# Mutating an antibody Fv against an ArnR1-like winged helix-turn-helix protein

The target is an ArnR1-like winged helix-turn-helix domain-containing protein from Methanosarcinales.

Target sequence: MRDLIITSNRNYNGDILRKDRSRWEIVQDLLKVTKEEKKVKKTRIMQGAYLDWRNFQRYFVFLLEEGLIENCDSNCYEITKRGEELIRRLDQVDEILNRKV

Starting Fv, with heavy (HC) and light (LC) chains each numbered sequentially: VH: EVQLQESGPSLVKPSQTLSLTCSVTGDSITNIRWSWIRKFPGNKLEYMGYISRKGDTSYHPSLKSRISITRDTSKNQYYLQLNSVTTEDTATYYCASNGWEVWGAGTTVTVSS VL: DIVLTQSPATLSVTPGDSVSLSCRASQSVDLMLHWYQQKSHESPRLLIKYTRKSNSGIPSRFSGSGSGTDFTLSINSVETEDFGMYFCQQLESSPLTFGGGTKLEIK

Folding the sequences together gives this model.
Amino acid sequence: MRDLIITSNRNYNGDILRKDRSRWEIVQDLLKVTKEEKKVKKTRIMQGAYLDWRNFQRYFVFLLEEGLIENCDSNCYEITKRGEELIRRLDQVDEILNRKV
Amino acid sequence: EVQLQESGPSLVKPSQTLSLTCSVTGDSITNIRWSWIRKFPGNKLEYMGYISRKGDTSYHPSLKSRISITRDTSKNQYYLQLNSVTTEDTATYYCASNGWEVWGAGTTVTVSS
Amino acid sequence: DIVLTQSPATLSVTPGDSVSLSCRASQSVDLMLHWYQQKSHESPRLLIKYTRKSNSGIPSRFSGSGSGTDFTLSINSVETEDFGMYFCQQLESSPLTFGGGTKLEIK
Repeated sequence: MRDLIITSNRNYNGDILRKDRSRWEIVQDLLKVTKEEKKVKKTRIMQGAYLDWRNFQRYFVFLLEEGLIENCDSNCYEITKRGEELIRRLDQVDEILNRKV
Repeated sequence: EVQLQESGPSLVKPSQTLSLTCSVTGDSITNIRWSWIRKFPGNKLEYMGYISRKGDTSYHPSLKSRISITRDTSKNQYYLQLNSVTTEDTATYYCASNGWEVWGAGTTVTVSS
Repeated sequence: DIVLTQSPATLSVTPGDSVSLSCRASQSVDLMLHWYQQKSHESPRLLIKYTRKSNSGIPSRFSGSGSGTDFTLSINSVETEDFGMYFCQQLESSPLTFGGGTKLEIK
């Protein structure tokens, strides 16, 4: 389905170019990728949230420090209950601020 | 606040099964992951394994054939079972929360005949 | 398995001294390294998360630095309650492993 996604943020090559995502929008994207992939490698989380390595590192450490994600095995990460709750609350904030429906 | 307390026998004979309980208060054991760690004489720490919030387990490869970590969500407890123990399993056993921010007080288990 | 080598094995100091404890990993663990304190007859206490982030309630005299394979725990002006064992732990690769420890003792 082509009428539901955030593709407006991509250039001709399909890359995300929006440097001006808020920090919480980036956190939301990272958590959603981790939730959808279940047990996911570090690089997959970075790629799925359209971050370069430098920006990703800071957010990734933050997610671990706050208990929003946790490591499972070698290069394996999954979302926590606290991370799922944060997604829910951020979606509620987005809904309030983006009242277009 | 989260608190953990280990319980179980202090003496186990070789070849028997070591069984320990970690009782958790202040949070539900289904909310985060929980680990077992042991400290040998001589201050060597060994991560043994965990049980995830969804009930999946992961074990240290050297213990995988003899270790089992389980839980009882109605009692808010999780358990360590270590089969076929030897004197080399003599250690202080700790349970710990994810991130290892909260540890139990530890229980010393001696394996001796 | 990733081996963590801590040095020195024992460090004798006078209260008020500033000290540095070393932890070296056999391969890169990025920033995925914790520091613990364990006093006699107590459980381990998490001091520093992810190389440099102080855990809640930890005195500011404790700090961590490093990355990759070389890590340092620094204690500015050691206090009498700081004596005990210090362990590093890596969280990058399974199985998760601990260093052999450094004993901080009174001179």

All structures and outcomes here are model predictions, untested by experiment.

## HC Ser52Asn

HC Ser52, in CDR-H2, only grazes target Glu78. With Ser52Asn, the predicted association seems to deteriorate, so the starting Fv remains the current lead. The mutant cannot be placed reliably on the target, which leaves the loss unexplained.

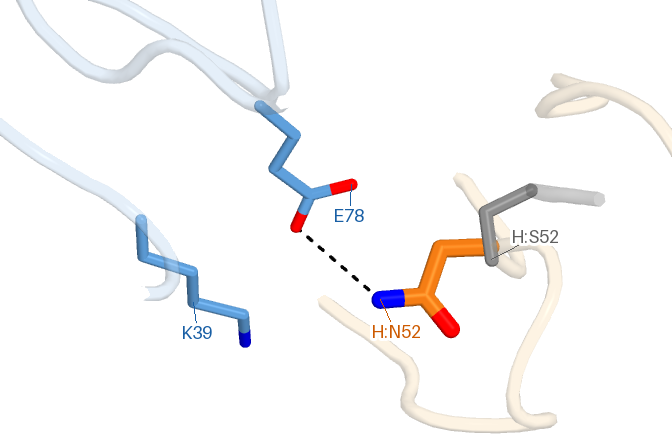
HC Ser52Asn near target Lys39 and Glu78, with the old side chain gray, the new one orange and target residues blue. Each close-up shows one of several predicted models, with close polar atoms joined by dashes; some don't hold up in repeat predictions, and the text doesn't count them.

## HC Arg53Leu + LC Asp30Tyr + LC Met32Phe

HC Arg53 hydrogen-bonds to the target's Ile79 backbone, lies against Thr80 and Lys81, and pairs with Glu84. LC Asp30 forms a salt bridge with target Lys42, and LC Met32 touches target Leu64.

This mutant is predicted to be a far weaker binder than the current lead. No dependable pose emerges. Removing the charge pairs is a plausible cause, but no single mutation can be blamed.

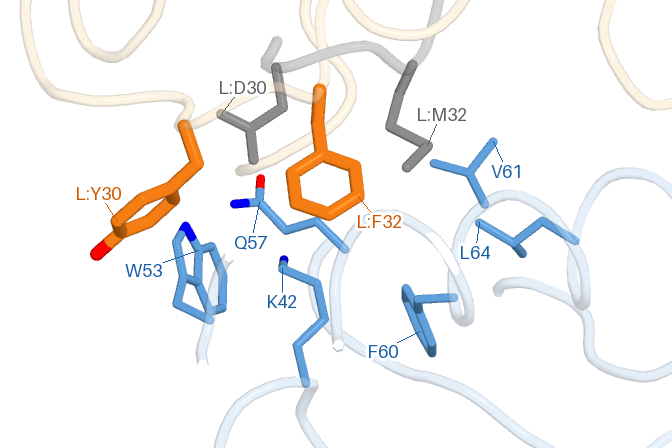
LC Met32Phe and LC Asp30Tyr with target Lys42, Phe60, Val61 and Leu64.

## HC Asn98Phe + LC Glu92Arg

HC Asn98, in CDR-H3, brushes target Glu70, while LC Glu92, in CDR-L3, pairs with target Lys42. Predicted affinity improves, and this mutant becomes the current lead.

HC Phe98 only skims target Glu70 and Asn71. LC Arg92 gives up the salt bridge to lie against target Asn75, with a hydrogen bond between their backbones. Elsewhere, the LC gains contacts with target Val61, Glu65 and Asn71, while the HC loses bonds to target Cys72 and Lys39. The gain may reflect the whole Fv settling differently.

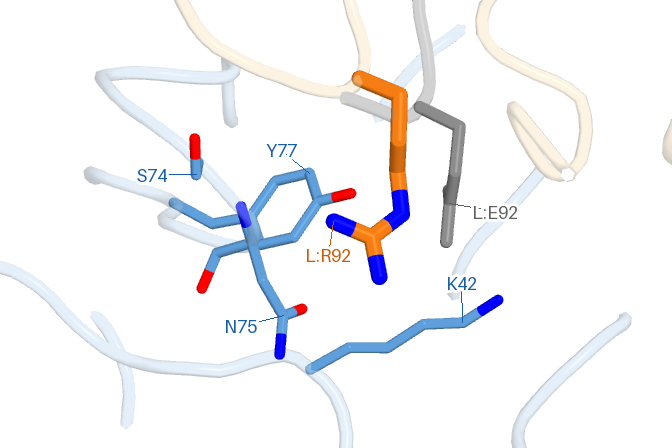
LC Glu92Arg with target Lys42, Ser74, Asn75 and Tyr77.

## HC Arg33Val + HC Arg53Tyr + LC Tyr50Asn

HC Arg33 pairs with target Glu70 and hydrogen-bonds to the Asn71 backbone. HC Arg53 engages target Ile79, Lys81 and Glu84, and LC Tyr50 rests on target Leu64.

The mutant shows greatly reduced binding in the model and is dropped. Its placement is uncertain, but losing both arginines that face target glutamates probably contributes.

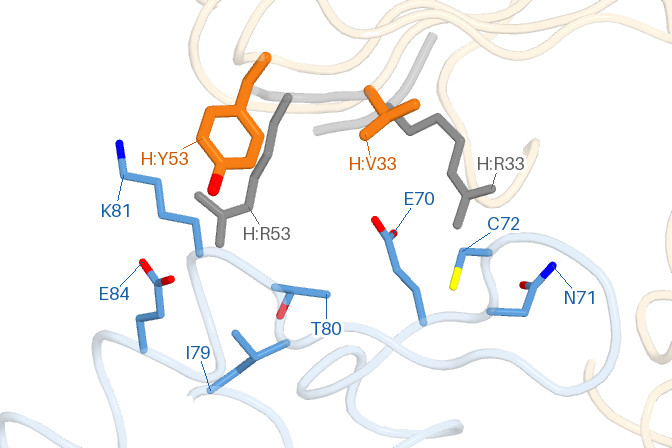
HC Arg53Tyr and HC Arg33Val, overlaid on the earlier design's pose, with target Glu70, Asn71, Ile79, Lys81 and Glu84.

## LC Leu96Trp

LC Leu96, in CDR-L3, scarcely reaches target Asn71. With Leu96Trp, the modelled association seems to improve, and the mutation is carried forward.

The tryptophan lies against target Cys72 and Asp73 and hydrogen-bonds to the Asp73 backbone. LC Ser94 also engages that aspartate, although LC Leu31 loosens from target Val61. An indole offers more reach than leucine plus an NH donor, which likely suits this loop's accessible backbone.

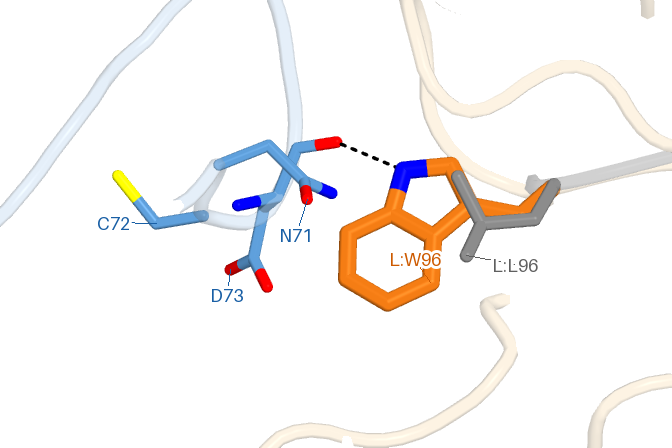
LC Leu96Trp with target Asn71, Cys72 and Asp73.

## LC Lys49Arg + LC Leu91Val + LC Arg92Tyr

Framework residue LC Lys49 grazes target Glu65, LC Leu91 bonds through its backbone to target Asn71, and LC Arg92 packs and hydrogen-bonds with target Asn75. The mutant is computed to be a weaker binder than the current lead.

LC Arg49 reaches the target's Glu65 backbone and LC Val91 keeps its bond, but LC Tyr92 hardly meets target Asn75. LC Trp96 also loses its hydrogen bond, suggesting that a looser hold on the loop outweighs the added contact.

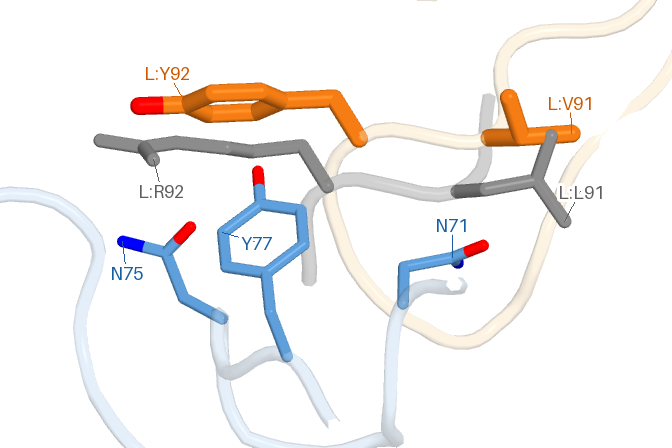
LC Arg92Tyr and LC Leu91Val with target Asn71, Asn75 and Tyr77.

## HC Phe98Leu + LC Leu31Gly + LC Ser93Tyr

HC Phe98 rests on target Glu70. LC Leu31 skims target Gln57, Val61 and Leu64, and LC Ser93 skims target Asp73 and Ser74. Predicted affinity is essentially unaltered, so the current lead stays.

HC Leu98 and LC Gly31 make no lasting contact, while LC Tyr93 settles against target Ser74. Either the removed side chains contribute little, or gains and losses cancel.

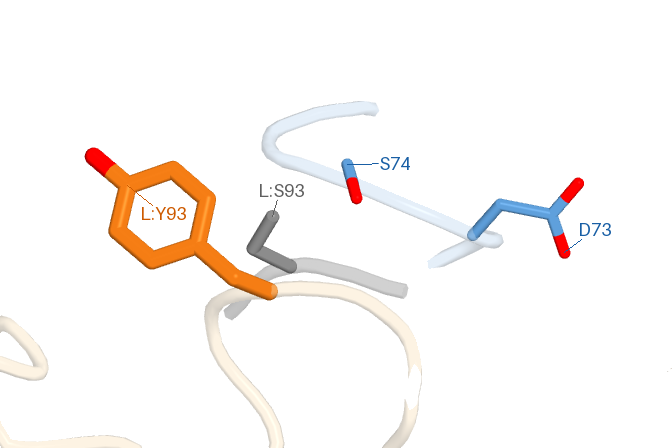
LC Ser93Tyr with target Asp73 and Ser74.

## HC Asn31Asp + LC Met32Gln

HC Asn31 touches and hydrogen-bonds to target Lys81, and LC Met32 sits among target Leu64, Asn71 and Tyr77. The mutant shows reduced predicted binding and is set aside.

HC Asp31 forms a salt bridge with that lysine. LC Gln32 trades the methionine's packing for a hydrogen bond to target Tyr77, and CDR-L3 loses backbone bonds to target Asp73 and Asn75. A polar amide may fit this partly hydrophobic spot poorly, though its effect is not isolated.

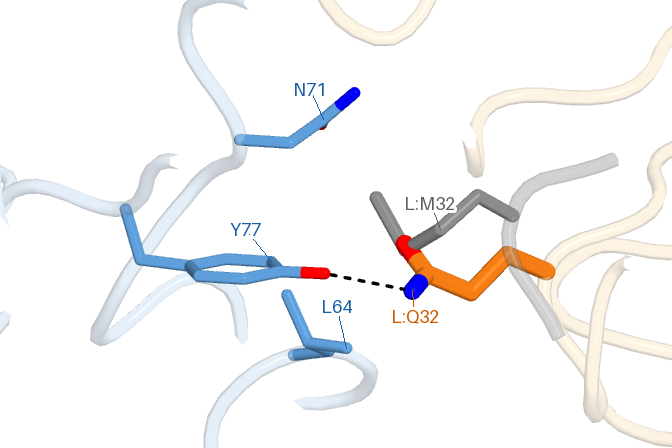
LC Met32Gln with target Leu64, Asn71 and Tyr77.

## HC Asn31Asp + LC Arg52Trp

HC Asn31 again starts out bonded to target Lys81, while LC Arg52, in CDR-L2, brushes target Val61 and Glu65. With this pair, the computed association seems to deteriorate.

HC Asp31 makes its salt bridge and LC Trp52 lies on target Glu65, so the contacts do not explain the result. Both mutants carrying HC Asp31 lose ground, perhaps because the carboxylate is costly to desolvate, but neither tests it alone.

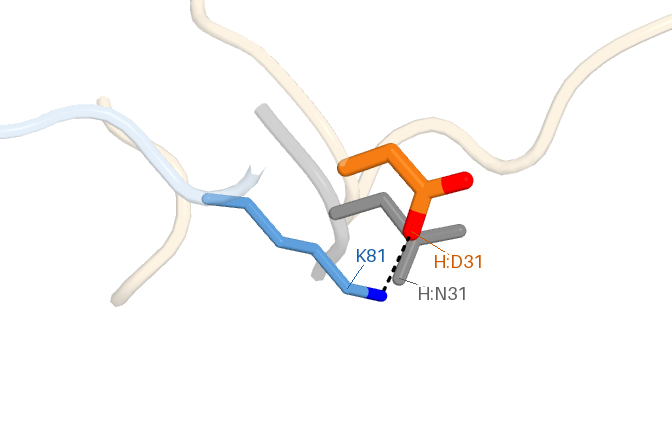
HC Asn31Asp with target Lys81.

## HC Arg33Tyr + HC Phe98Lys + LC Asp30Phe

In the current lead, HC Arg33 pairs with target Glu70 and Glu78 and bonds to the Asn71 backbone. HC Phe98 touches target Glu70, and LC Asp30 pairs with target Lys42. The mutant is predicted to be much the weaker binder.

HC Tyr33 touches target Glu70 and hydrogen-bonds to Glu78, HC Lys98 bonds to target Asn71, and LC Phe30 lies against target Lys42 and Gln57. These contacts apparently cannot replace the lost salt bridges and the slackened grip on target Asp73.

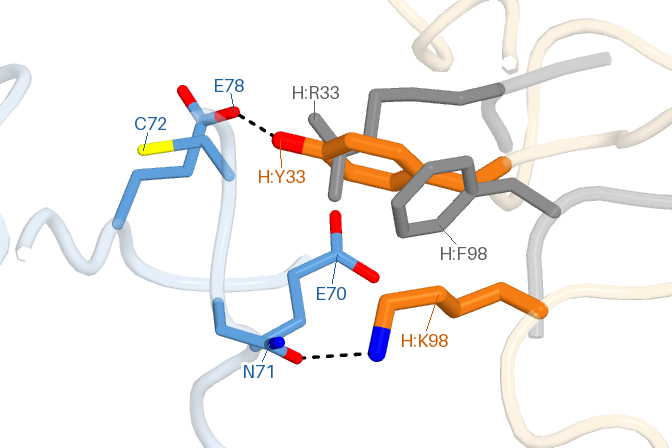
HC Arg33Tyr and HC Phe98Lys with target Glu70, Asn71, Cys72 and Glu78.

## LC Arg92Leu + LC Ser93Val + LC Trp96Val

LC Arg92 holds target Asn75, LC Ser93 grazes target Asp73 and Ser74, and LC Trp96 covers target Cys72 and Asp73. Predicted affinity is severely compromised.

LC Leu92 and LC Val93 make only glancing contact, and LC Val96 makes none that persists. Aliphatic side chains cannot hydrogen-bond to this polar loop, and the loss fits the earlier benefit of tryptophan alone.

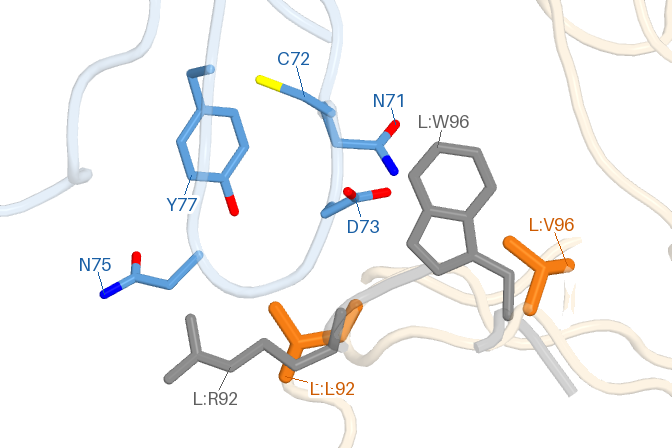
LC Arg92Leu and LC Trp96Val with target Asn71, Cys72, Asp73 and Asn75.

## HC Ser52Asn + HC Phe98Ser + LC Leu31Phe

HC Ser52 has no stable contact at this point, HC Phe98 rests on target Glu70, and LC Leu31 just reaches target Gln57, Val61 and Leu64. The mutant shows improved predicted binding and becomes the current lead.

LC Phe31 nestles against target Phe60, Val61 and Leu64, and LC Trp96 adds contact with target Asn71. HC Asn52 and HC Ser98 only brush target Glu78 and Glu70, respectively. Better coverage of the hydrophobic helix face is the likeliest explanation, especially as HC Ser52Asn alone is unfavorable in the starting Fv, but the three mutations are not separated here.

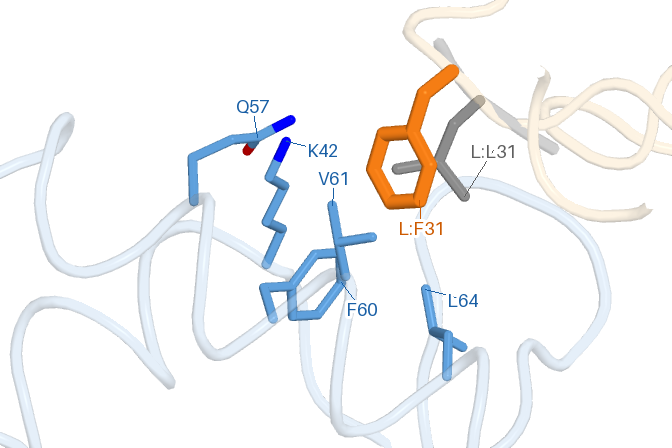
LC Leu31Phe with target Gln57, Phe60, Val61 and Leu64.

## HC Ser28Leu + LC Arg52Lys

Neither HC Ser28 nor LC Arg52 consistently touches the target in the current lead. With these mutations, the predicted association seems to hold, and they are not kept. HC Ser98 gains a hydrogen bond to target Glu70, but both new side chains stay off the interface, probably explaining the neutral result.

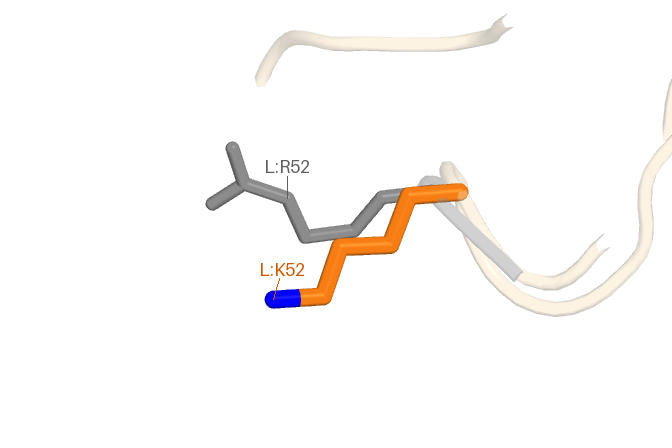
LC Arg52Lys, with no target residue near enough to draw.

## HC Thr30Lys + HC Trp100Phe

HC Thr30, in CDR-H1, and HC Trp100, in CDR-H3, lack lasting target contacts. The mutant is modelled as neither stronger nor weaker, so the current lead stands. Neither replacement engages the target, and a regained salt bridge between HC Asp56 and target Lys39 brings no evident benefit.

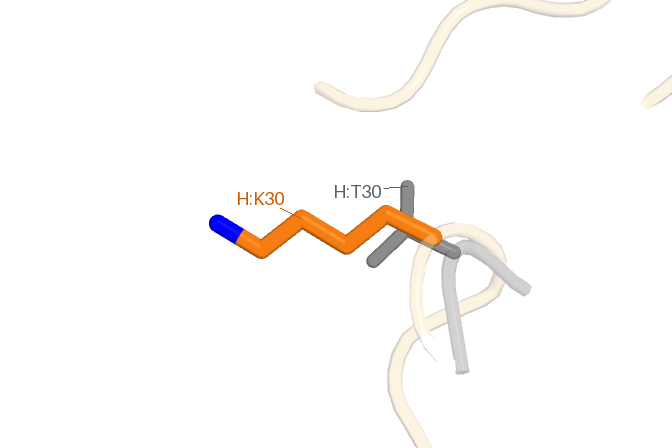
HC Thr30Lys, with no target residue close enough to show.

## HC Arg33Ile

HC Arg33 lies along target Glu70 and hydrogen-bonds to the Asn71 backbone. Predicted affinity for Arg33Ile is heavily compromised, and the mutation is rejected.

Isoleucine keeps the packing but cannot make the bond. HC Ser58, LC Ser94 and LC Trp96 all lose interactions with target Asp73, although HC Tyr50 picks up target Cys72. This single mutation suggests that a long, positive hydrogen-bond donor here helps seat both chains on the loop.

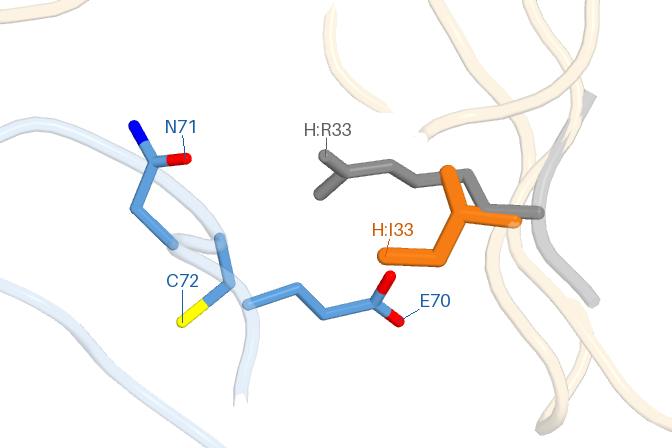
HC Arg33Ile with target Glu70, Asn71 and Cys72.

## The resulting design and what this target wants

The best design carries HC Ser52Asn + HC Asn98Ser + LC Leu31Phe + LC Glu92Arg + LC Leu96Trp. It is predicted to bind far better than the starting Fv, with a confidently modelled interface.

Final sequence: VH: EVQLQESGPSLVKPSQTLSLTCSVTGDSITNIRWSWIRKFPGNKLEYMGYINRKGDTSYHPSLKSRISITRDTSKNQYYLQLNSVTTEDTATYYCASSGWEVWGAGTTVTVSS VL: DIVLTQSPATLSVTPGDSVSLSCRASQSVDFMLHWYQQKSHESPRLLIKYTRKSNSGIPSRFSGSGSGTDFTLSINSVETEDFGMYFCQQLRSSPWTFGGGTKLEIK

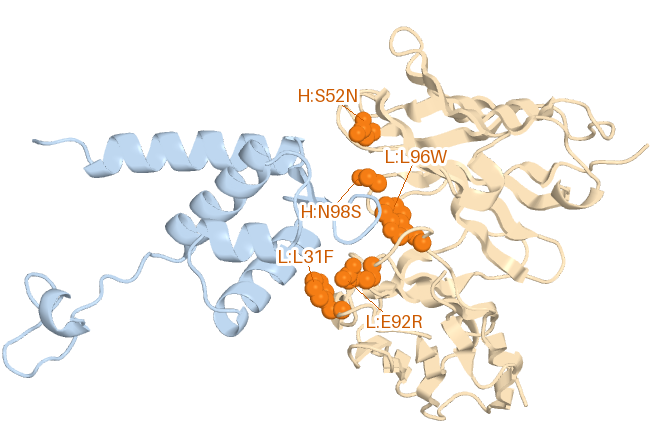
The final complex, with the target pale blue, the binder pale orange and side chains that differ from the start as orange spheres.

The predictions favor large aromatics where a smaller residue only just reaches the target. Tryptophan at LC 96, against the target's Cys72 and Asp73, has the cleanest evidence. Phenylalanine at LC 31 appears to suit the helix face at target Phe60, Val61 and Leu64, with LC Met32 and LC Tyr50 packing alongside.

Among polar contacts, they most clearly favor arginine at HC 33, facing target Glu70 and Asn71. Combined mutations also support keeping HC Arg53 opposite target Glu84, LC Asp30 opposite target Lys42, and neutral HC Asn31 beside target Lys81. Arginine at LC 92 is more tentative, since its hold on target Asn75 is not among the final contacts.

The predictions argue against swapping those charged residues for hydrophobic ones, shrinking LC Trp96 or, less certainly, making LC 32 polar. Mutations away from the interface offer little, and an added salt bridge or hydrogen bond guarantees no gain, particularly when backbone bonds to the target's Asn71 to Asn75 stretch are lost in exchange.